# Minibinder variants against a peptidase M41 domain-containing protein

The target is a peptidase M41 domain-containing protein from green plants (Viridiplantae).

Target sequence: MYANCCSAPFLLDRVLKHEAAHFLLGYLVGVPITGYSVELGREHTEFAEAKIQQRIIERQLTDEEIDSLALVAVAGMAAEGREYEEVMGQTADLYDLQRLLLRSKTKLSDAQQQNITRWAVWSAAGLLRSHAEEHKALIEAMRRGASVAECVQVIESAGGSK

Starting binder: MKESEEELVKLYGRVFREKAQSGSLSDLRALNSELANRFWREFQKKEEEGGDVTEEEIEEIVDEESVDEDEVKVFIKVKKALKKNGFKLV

Modelled complex:
């Protein structure tokens, strides 16, 4: 959750940019999406949770899953960094990042966890820059309350005709 | 909305096939990991020695490393947020 420091219209724009980034990077790295919410107090993007949640619970994430989920975990902060002077600390995203790194099938040393985090932050920034038009189109679709299927089609349309 | 779900499944299948054909996240990680670690350590050292990374220092890195200025700025901002919240990345 964001701190309660902004008016509702400004906070909605920030939430949209943040959640659209989770959605977009999840889509780009192939994590299936089942839903999202941009309602204040209920912000989130839902991924196909049976497989991913069970693997997180079972502490058996493959290296590729770790890479994918790390990108998704930092996506919201990376989007804030593109749009705002300051990135807000969002406790849920940070705990998700810590949880997934501890649940790798291959045990990760502290240095390896740091390296993955650093890589994920850099790479998320690059993906958002490369897909900025998709992110922008997705934000507007989410503002309209578009379905998950519509959001995916918006990403495809914005990306496919450049 | 059953038709929408079937379309979504088809789109996800296409995304997975395209990802498999263009390379894995392991390839993306190899390309960016050394750069990200070097920049993180450089920015951390700079901040410990003299405060914030300056715009001039960012411009020098952009020129020297042929990287995108916006990506460098995002990286610095997210790094600050992670350190400000005190989460050890373990």
């Amino acid at each position: 959750m964001y701190a309660n420091c902004c008016s509702a219209p400004f906070l909605l724009d920030r939430v949209l940019k943040h959640e659209a980034a989770h959605f977009l990077l999840g889509y780009l790295v192939g994590v299936p999406i089942t839903g999202y919410s941009v309602e204040l107090g209920r912000e989130h993007t839902e991924f196909a949770e049976a497989k991913i949640q069970q693997r997180i619970i079972e502490r058996q994430l493959t290296d590729e899953e770790i890479d994918s989920l790390a990108l998704v975990a930092v996506a919201g902060m990376a989007a804030e960094g593109r749009e705002y002077e300051e990135v807000m600390g969002q406790t849920a995203d940070l705990y998700d990042l810590q949880r997934l790194l501890l649940r790798s099938k291959t045990k990760l040393s502290d240095a390896q966890q740091q390296n993955i985090t650093r890589w994920a932050v850099w790479s998320a920034a690059g993906l958002l820059r490369s897909h900025a038009e998709e992110h922008k189109a997705l934000i507007e679709a989410m503002r309209r309350g578009a379905s998950v299927a519509e959001c995916v089609q918006v990403i495809e349309s914005a990306g496919g005709s450049k | 909305m059953k038709e929408s779900e079937e379309e979504l499944v088809k789109l996800y299948g296409r995304v997975f096939r395209e990802k498999a054909q263009s390379g894995s996240l392991s390839d993306l990680r190899a390309l960016n990991s050394e750069l990200a670690n070097r920049f993180w350590r450089e920015f951390q050292k700079k901040e410990e020695e003299g405060g914030d990374v300056t715009e001039e220092e960012i411009e020098e890195i952009v020129d020297e490393e042929s990287v995108d200025e916006d990506e460098v700025k995002v990286f610095i901002k997210v790094k600050k947020a992670l350190k400000k919240n005190g989460f050890k990345l373990v």

Every structure and outcome here is computed, and none is measured in an assay.

## Binder helix 4 and the helices around it

Trp40Glu + Lys84Tyr comes out far behind the starting design in the prediction. Binder Trp40 lies against target Arg118, and binder Lys84 forms a salt bridge with target Glu86. The variant cannot be placed reliably on the target, so there are no new contacts to show which swap is responsible. The start remains the incumbent.

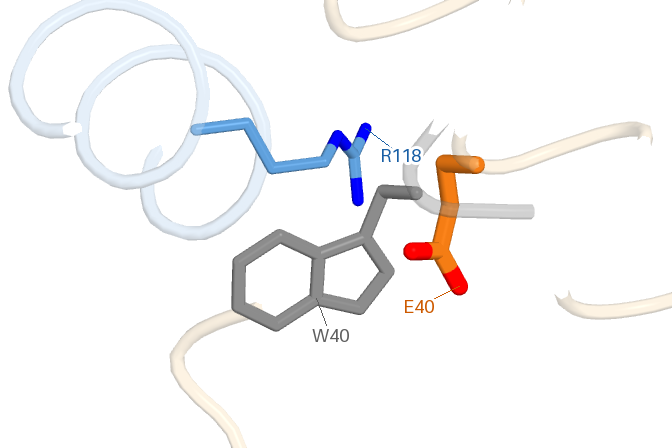
Trp40Glu beside target Arg118, with the old side chain gray, the new one orange and target residues blue. The close-ups each come from a single predicted structure, whose polar contacts are dashed; the discussion ignores those that don't recur across predictions.

Ala81Trp + Leu82Lys is predicted to be harmless, with no gain to carry forward. Where alanine touches only target Val87, tryptophan also reaches Met77, Gly89, Gln90 and Leu94. Lysine gives up leucine's hydrophobic contacts with target Met77 and Leu94 and sits near the like charge of Arg118. The two effects may cancel.

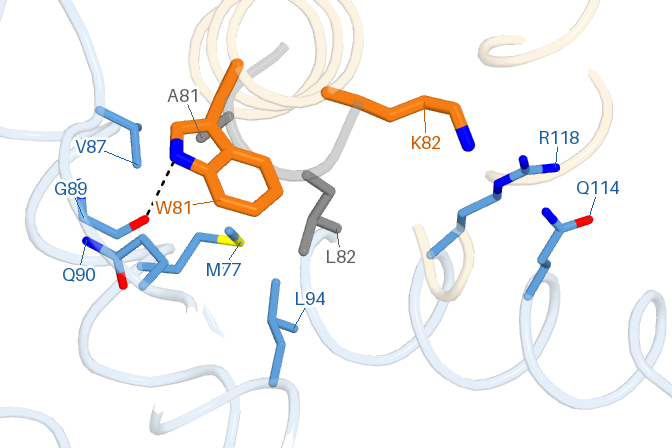
Ala81Trp + Leu82Lys with target Met77, Val87, Gly89, Gln90, Leu94 and Arg118.

With Phe16Tyr + Lys84Gly, the modelled interface is about level, and the incumbent stays. In binder helix 1, tyrosine keeps the contact with target Gly30 but loses Pro32. Glycine drops the salt bridge to target Glu86. That bridge therefore looks dispensable, which casts suspicion on the loss of Trp40 in the first variant, though tyrosine at 84 could do harm of its own.

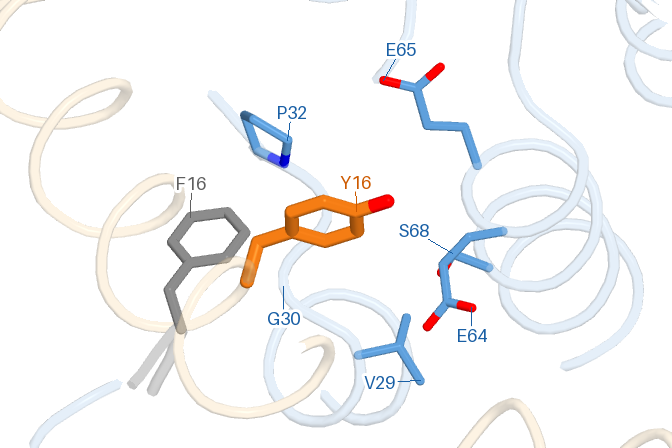
Phe16Tyr near target Val29, Gly30 and Pro32.

Ala36Val + Ala81Pro is far less likely to bind, by the model, and is dropped. Binder Ala36 fits against target Arg118 and Trp122, and Ala81 against Val87, but the variant has no dependable placement. Since position 81 accepts tryptophan, bulk there is an unlikely cause. Proline may break helix 4, or branched valine may crowd target Trp122.

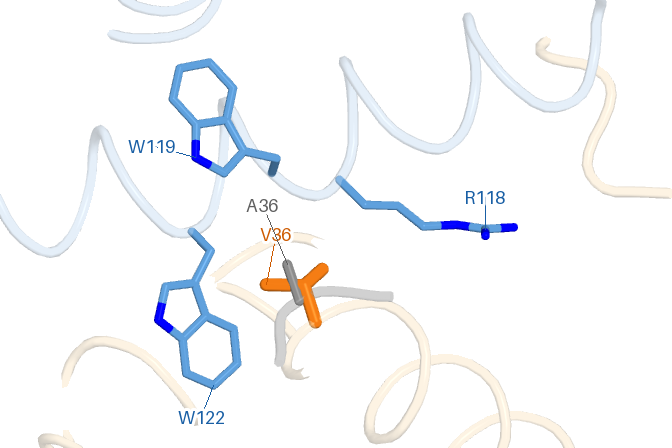
Ala36Val with target Arg118, Trp119 and Trp122.

## Around target Trp122

The modelled interface improves with Glu71Val + Asn85Ser, which becomes the incumbent. Valine loses glutamate's salt bridge to target Arg129 but adds contact with Trp122, while still touching Ala125 and Arg129. Binder Asp70 picks up a bridge to Arg129. Serine only grazes target Leu94, which asparagine rests against. A nonpolar side chain beside the tryptophan ring is a plausible source of the gain, although neither swap is tested alone.

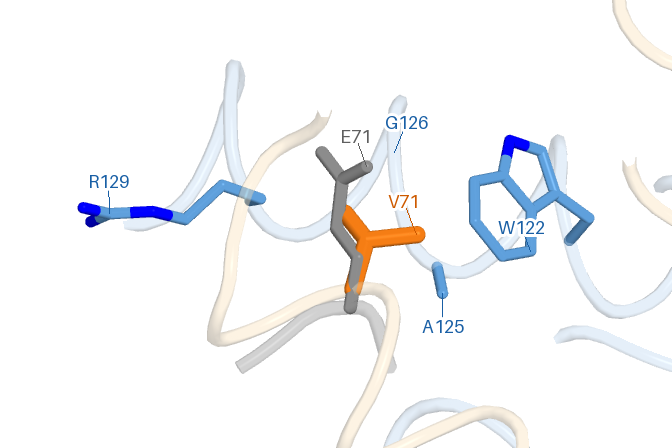
Glu71Val with target Trp122, Ala125, Gly126 and Arg129.

Asn32Gln + Val74Thr comes out ahead in the prediction and takes over as the incumbent. The longer glutamine in binder helix 2 trades a hydrogen bond to target Ser123 for one to Trp119, and lies against both Trp119 and Trp122. Threonine, close to valine in shape, keeps the same target neighbours: Ala78, Gly81, Arg82 and Ala125. The visible change is at position 32, but the credit belongs to the pair.

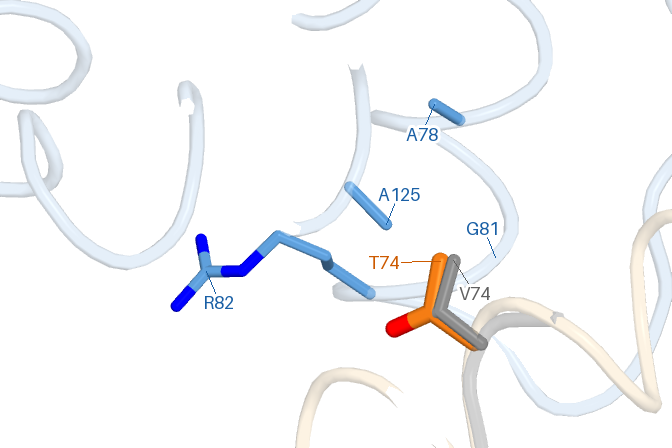
Val74Thr with target Ala78, Gly81, Arg82 and Ala125.

Phe75Val + Leu89Met is predicted to be very harmful and is discarded. Valine still touches target Val121 and Trp122, but offers less surface than the phenyl ring. In the binder's tail, methionine leaves the target Leu97, Gln98 and Leu101 contacts that leucine makes and shifts toward Asp110. Binder Gln32 also loses target Trp122. Poorer packing at either site could account for the drop.

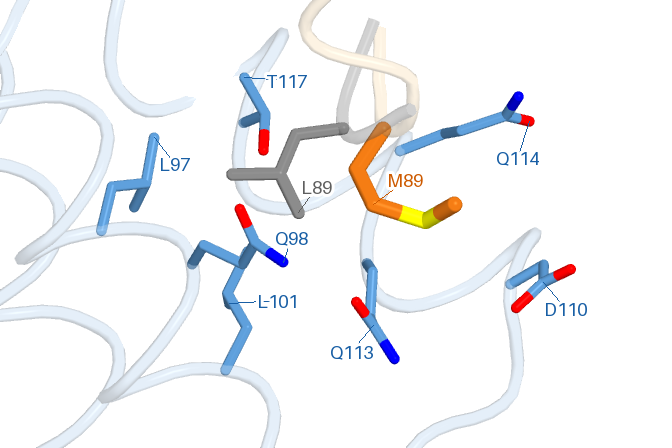
Leu89Met with target Leu97, Gln98, Leu101, Asp110 and Gln113.

## Charged contacts and the binder's tail

Arg29Lys + Phe39Leu leaves the prediction about where it is, so the incumbent holds. Lysine preserves the salt bridge to target Asp67 and the contact with Trp119, though it misses Ile116. Leucine touches target Trp122 as phenylalanine does. Keeping the charge at 29 and a hydrophobic group at 39 appears to suffice.

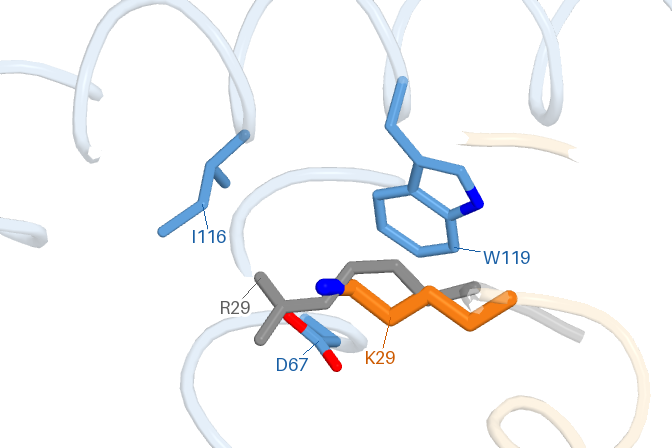
Arg29Lys with target Asp67, Ile116 and Trp119.

Phe39Leu + Asp70Glu is likewise neutral by the model and is not kept. Leucine again meets target Trp122. The longer glutamate bridges both target Arg82 and Arg129, whereas aspartate in this incumbent bridges only Arg82. The extra ion pair brings no evident benefit, perhaps because water competes for such charges.

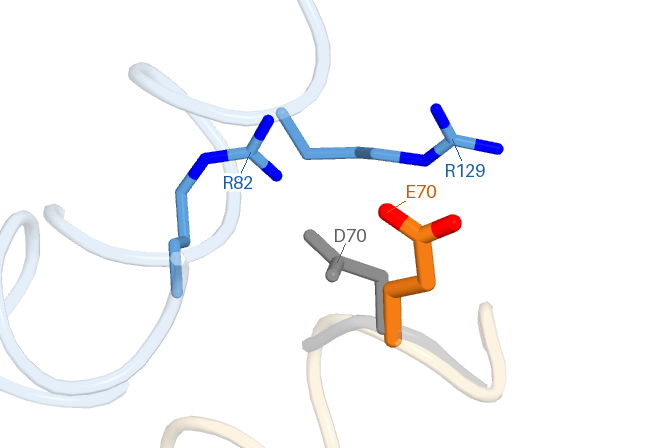
Asp70Glu with target Arg82 and Arg129.

For Leu11Trp + Leu89Ile, the model shows no real change, and the incumbent stands. Neither side chain at binder position 11 makes lasting contact with the target. Isoleucine retains leucine's contacts with target Leu97, Gln98, Leu101 and Gln113, and its backbone adds a hydrogen bond to Thr117. This patch seems to accept either branched hydrophobic residue.

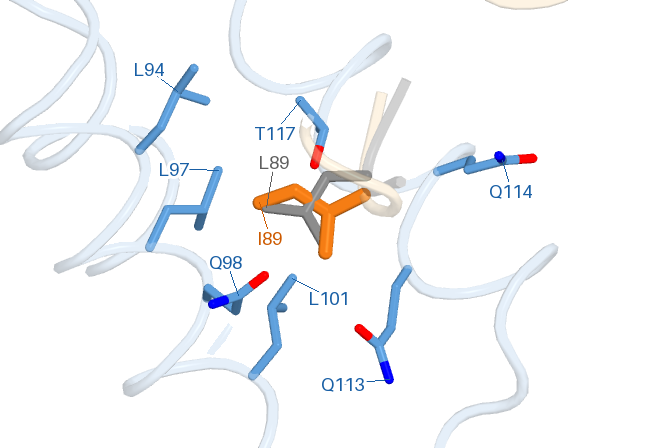
Leu89Ile with target Leu97, Gln98, Leu101, Gln113 and Thr117.

The modelled interface deteriorates sharply with Arg29Glu + Val90Asn, which is rejected. Glutamate puts a negative charge beside target Asp67, where arginine forms a salt bridge, and nearby binder Leu25 loses target Asp67, Ser68 and Leu71. Asparagine keeps the backbone hydrogen bond to target Arg118 and adds one to Gln114. Because lysine is tolerated at 29, charge repulsion is the likelier cause.

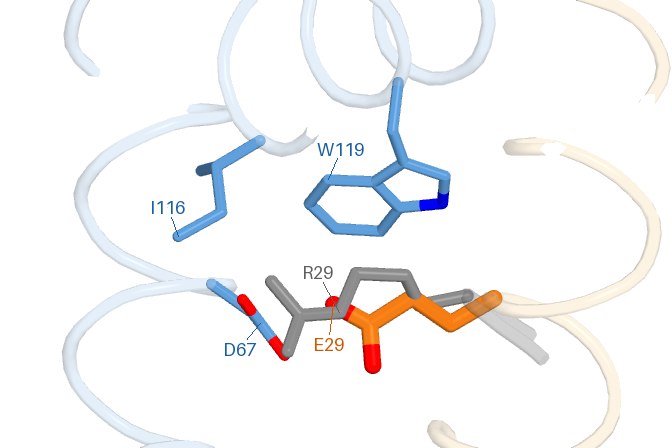
Arg29Glu with target Asp67, Ile116 and Trp119.

Lys77Pro + Leu89Phe falls behind the incumbent in the prediction and is set aside. Binder Lys77 hydrogen-bonds to the backbone of target Gly81 and Tyr84 and touches Glu85. Proline retains only a contact with Gly81 and may distort helix 4. Phenylalanine keeps leucine's partners and adds target Leu94, along with backbone hydrogen bonds to Gln114 and Thr117, so proline is the stronger suspect.

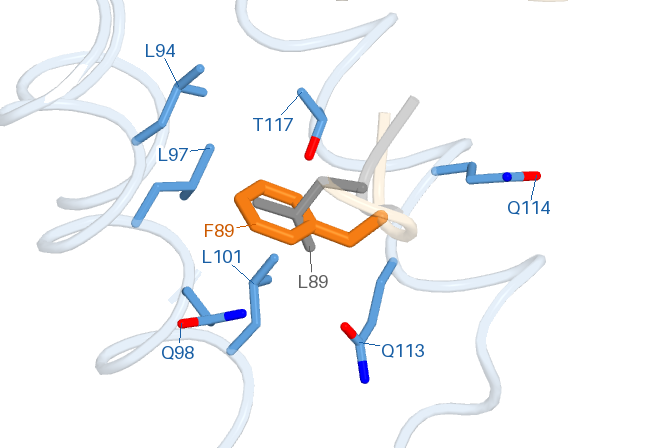
Leu89Phe with target Leu94, Leu97, Gln98, Leu101, Gln113, Gln114 and Thr117.

## Binder helix 1 and the central helices

Tyr12Phe + Asp70Glu is predicted to be harmless but no help, and the incumbent is unchanged. Phenylalanine extends tyrosine's contact with target Pro32 to Tyr27, Ile33 and Val152. Glutamate again bridges target Arg82 and Arg129. The contacts do not explain why these additions yield nothing.

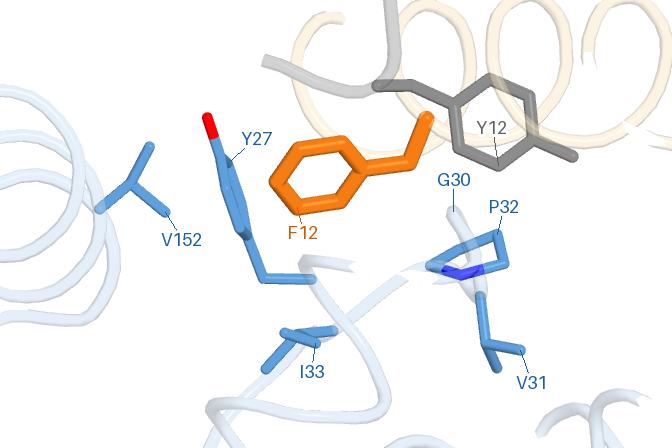
Tyr12Phe with target Tyr27, Pro32, Ile33 and Val152.

By the model, Val71Ser + Phe75Trp is much less likely to bind, and it goes no further. Small, polar serine only brushes target Trp122, Ala125 and Arg129, against which valine sits firmly. Tryptophan keeps target Val121 and Trp122 and adds Arg118, including a hydrogen bond to its backbone, while binder Asn37 loses its packing there. Lost nonpolar contact at 71, crowding at 75, or both may be responsible.

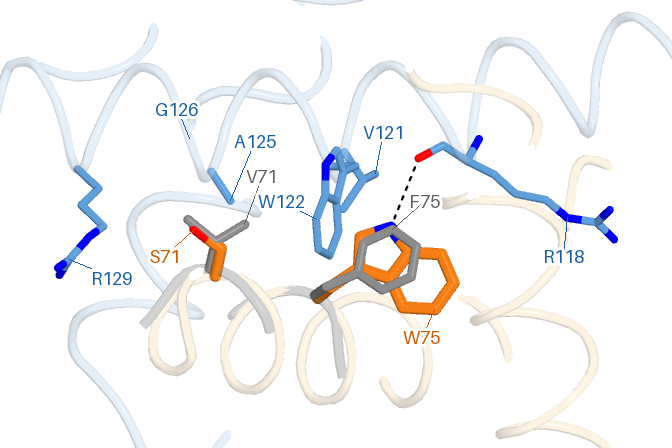
Val71Ser + Phe75Trp with target Arg118, Val121, Trp122, Ala125 and Arg129.

Asn37Ser + Lys77Pro comes out far behind in the prediction and is not adopted. Serine hydrogen-bonds to target Asn115 but gives up asparagine's hydrogen bond and packing with Arg118. Proline again forfeits lysine's bonds to the target backbone. Both variants carrying Lys77Pro lose ground, and the steeper fall here could reflect either the change at 37 or the absence of Phe89.

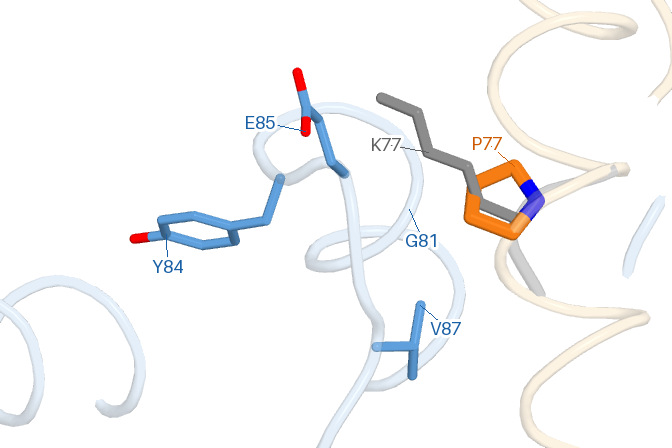
Lys77Pro with target Gly81, Tyr84, Glu85 and Val87.

Leu8Tyr + Val15Leu makes little difference to the modelled interface, so the incumbent remains. Tyrosine reaches target Val152 from a position that has no lasting contact as leucine. At binder position 15, leucine loses valine's faint touch on target Gly30. This part of helix 1 appears peripheral.

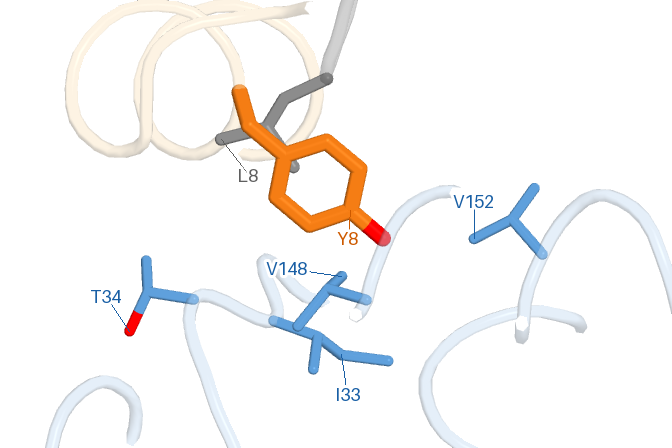
Leu8Tyr with target Ile33, Thr34, Val148 and Val152.

## What this target wants

The best design overall carries Asn32Gln + Glu71Val + Val74Thr + Asn85Ser. It comes out far ahead of the start in the prediction, and its interface is modelled with confidence.

Final binder: MKESEEELVKLYGRVFREKAQSGSLSDLRALQSELANRFWREFQKKEEEGGDVTEEEIEEIVDEESVDEDVVKTFIKVKKALKKSGFKLV

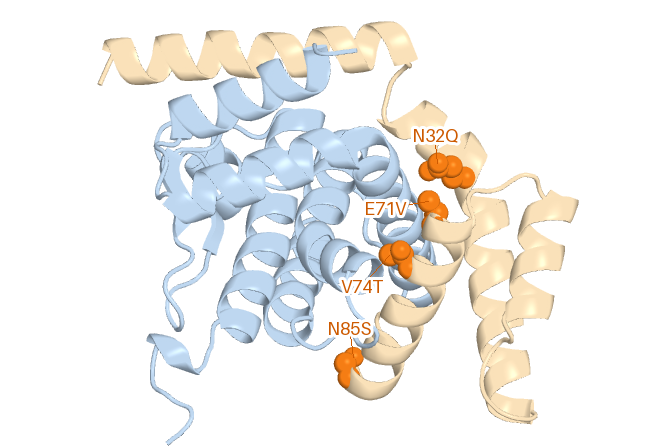
The final complex, with the target pale blue, the binder pale orange and the side chains that differ from the start as orange spheres.

The predictions favor close, largely nonpolar packing around target Trp122, supplied by binder Leu35, Ala36, Phe39, Val67, Val71, Val72 and Phe75. Leucine also serves at 39. Glutamine at 32 spans target Trp119 and Trp122, and threonine fits at 74. In the binder's tail, leucine or isoleucine at 89 covers target Leu97 and Leu101.

Among polar contacts, the predictions favor arginine or lysine at binder position 29 opposite target Asp67. They also favor keeping Lys77 against the backbone of target Gly81 and Tyr84, and Asn37 and Trp40 beside target Arg118. Either acidic residue works at binder position 70, while the Lys84 salt bridge and extra contacts from helix 1 seem to matter little.

The swaps to avoid, by the model, are an acid at 29, proline within helix 4, serine at 71, and a smaller or larger replacement for Phe75. Each is tested only alongside another swap, so these cautions are inferences.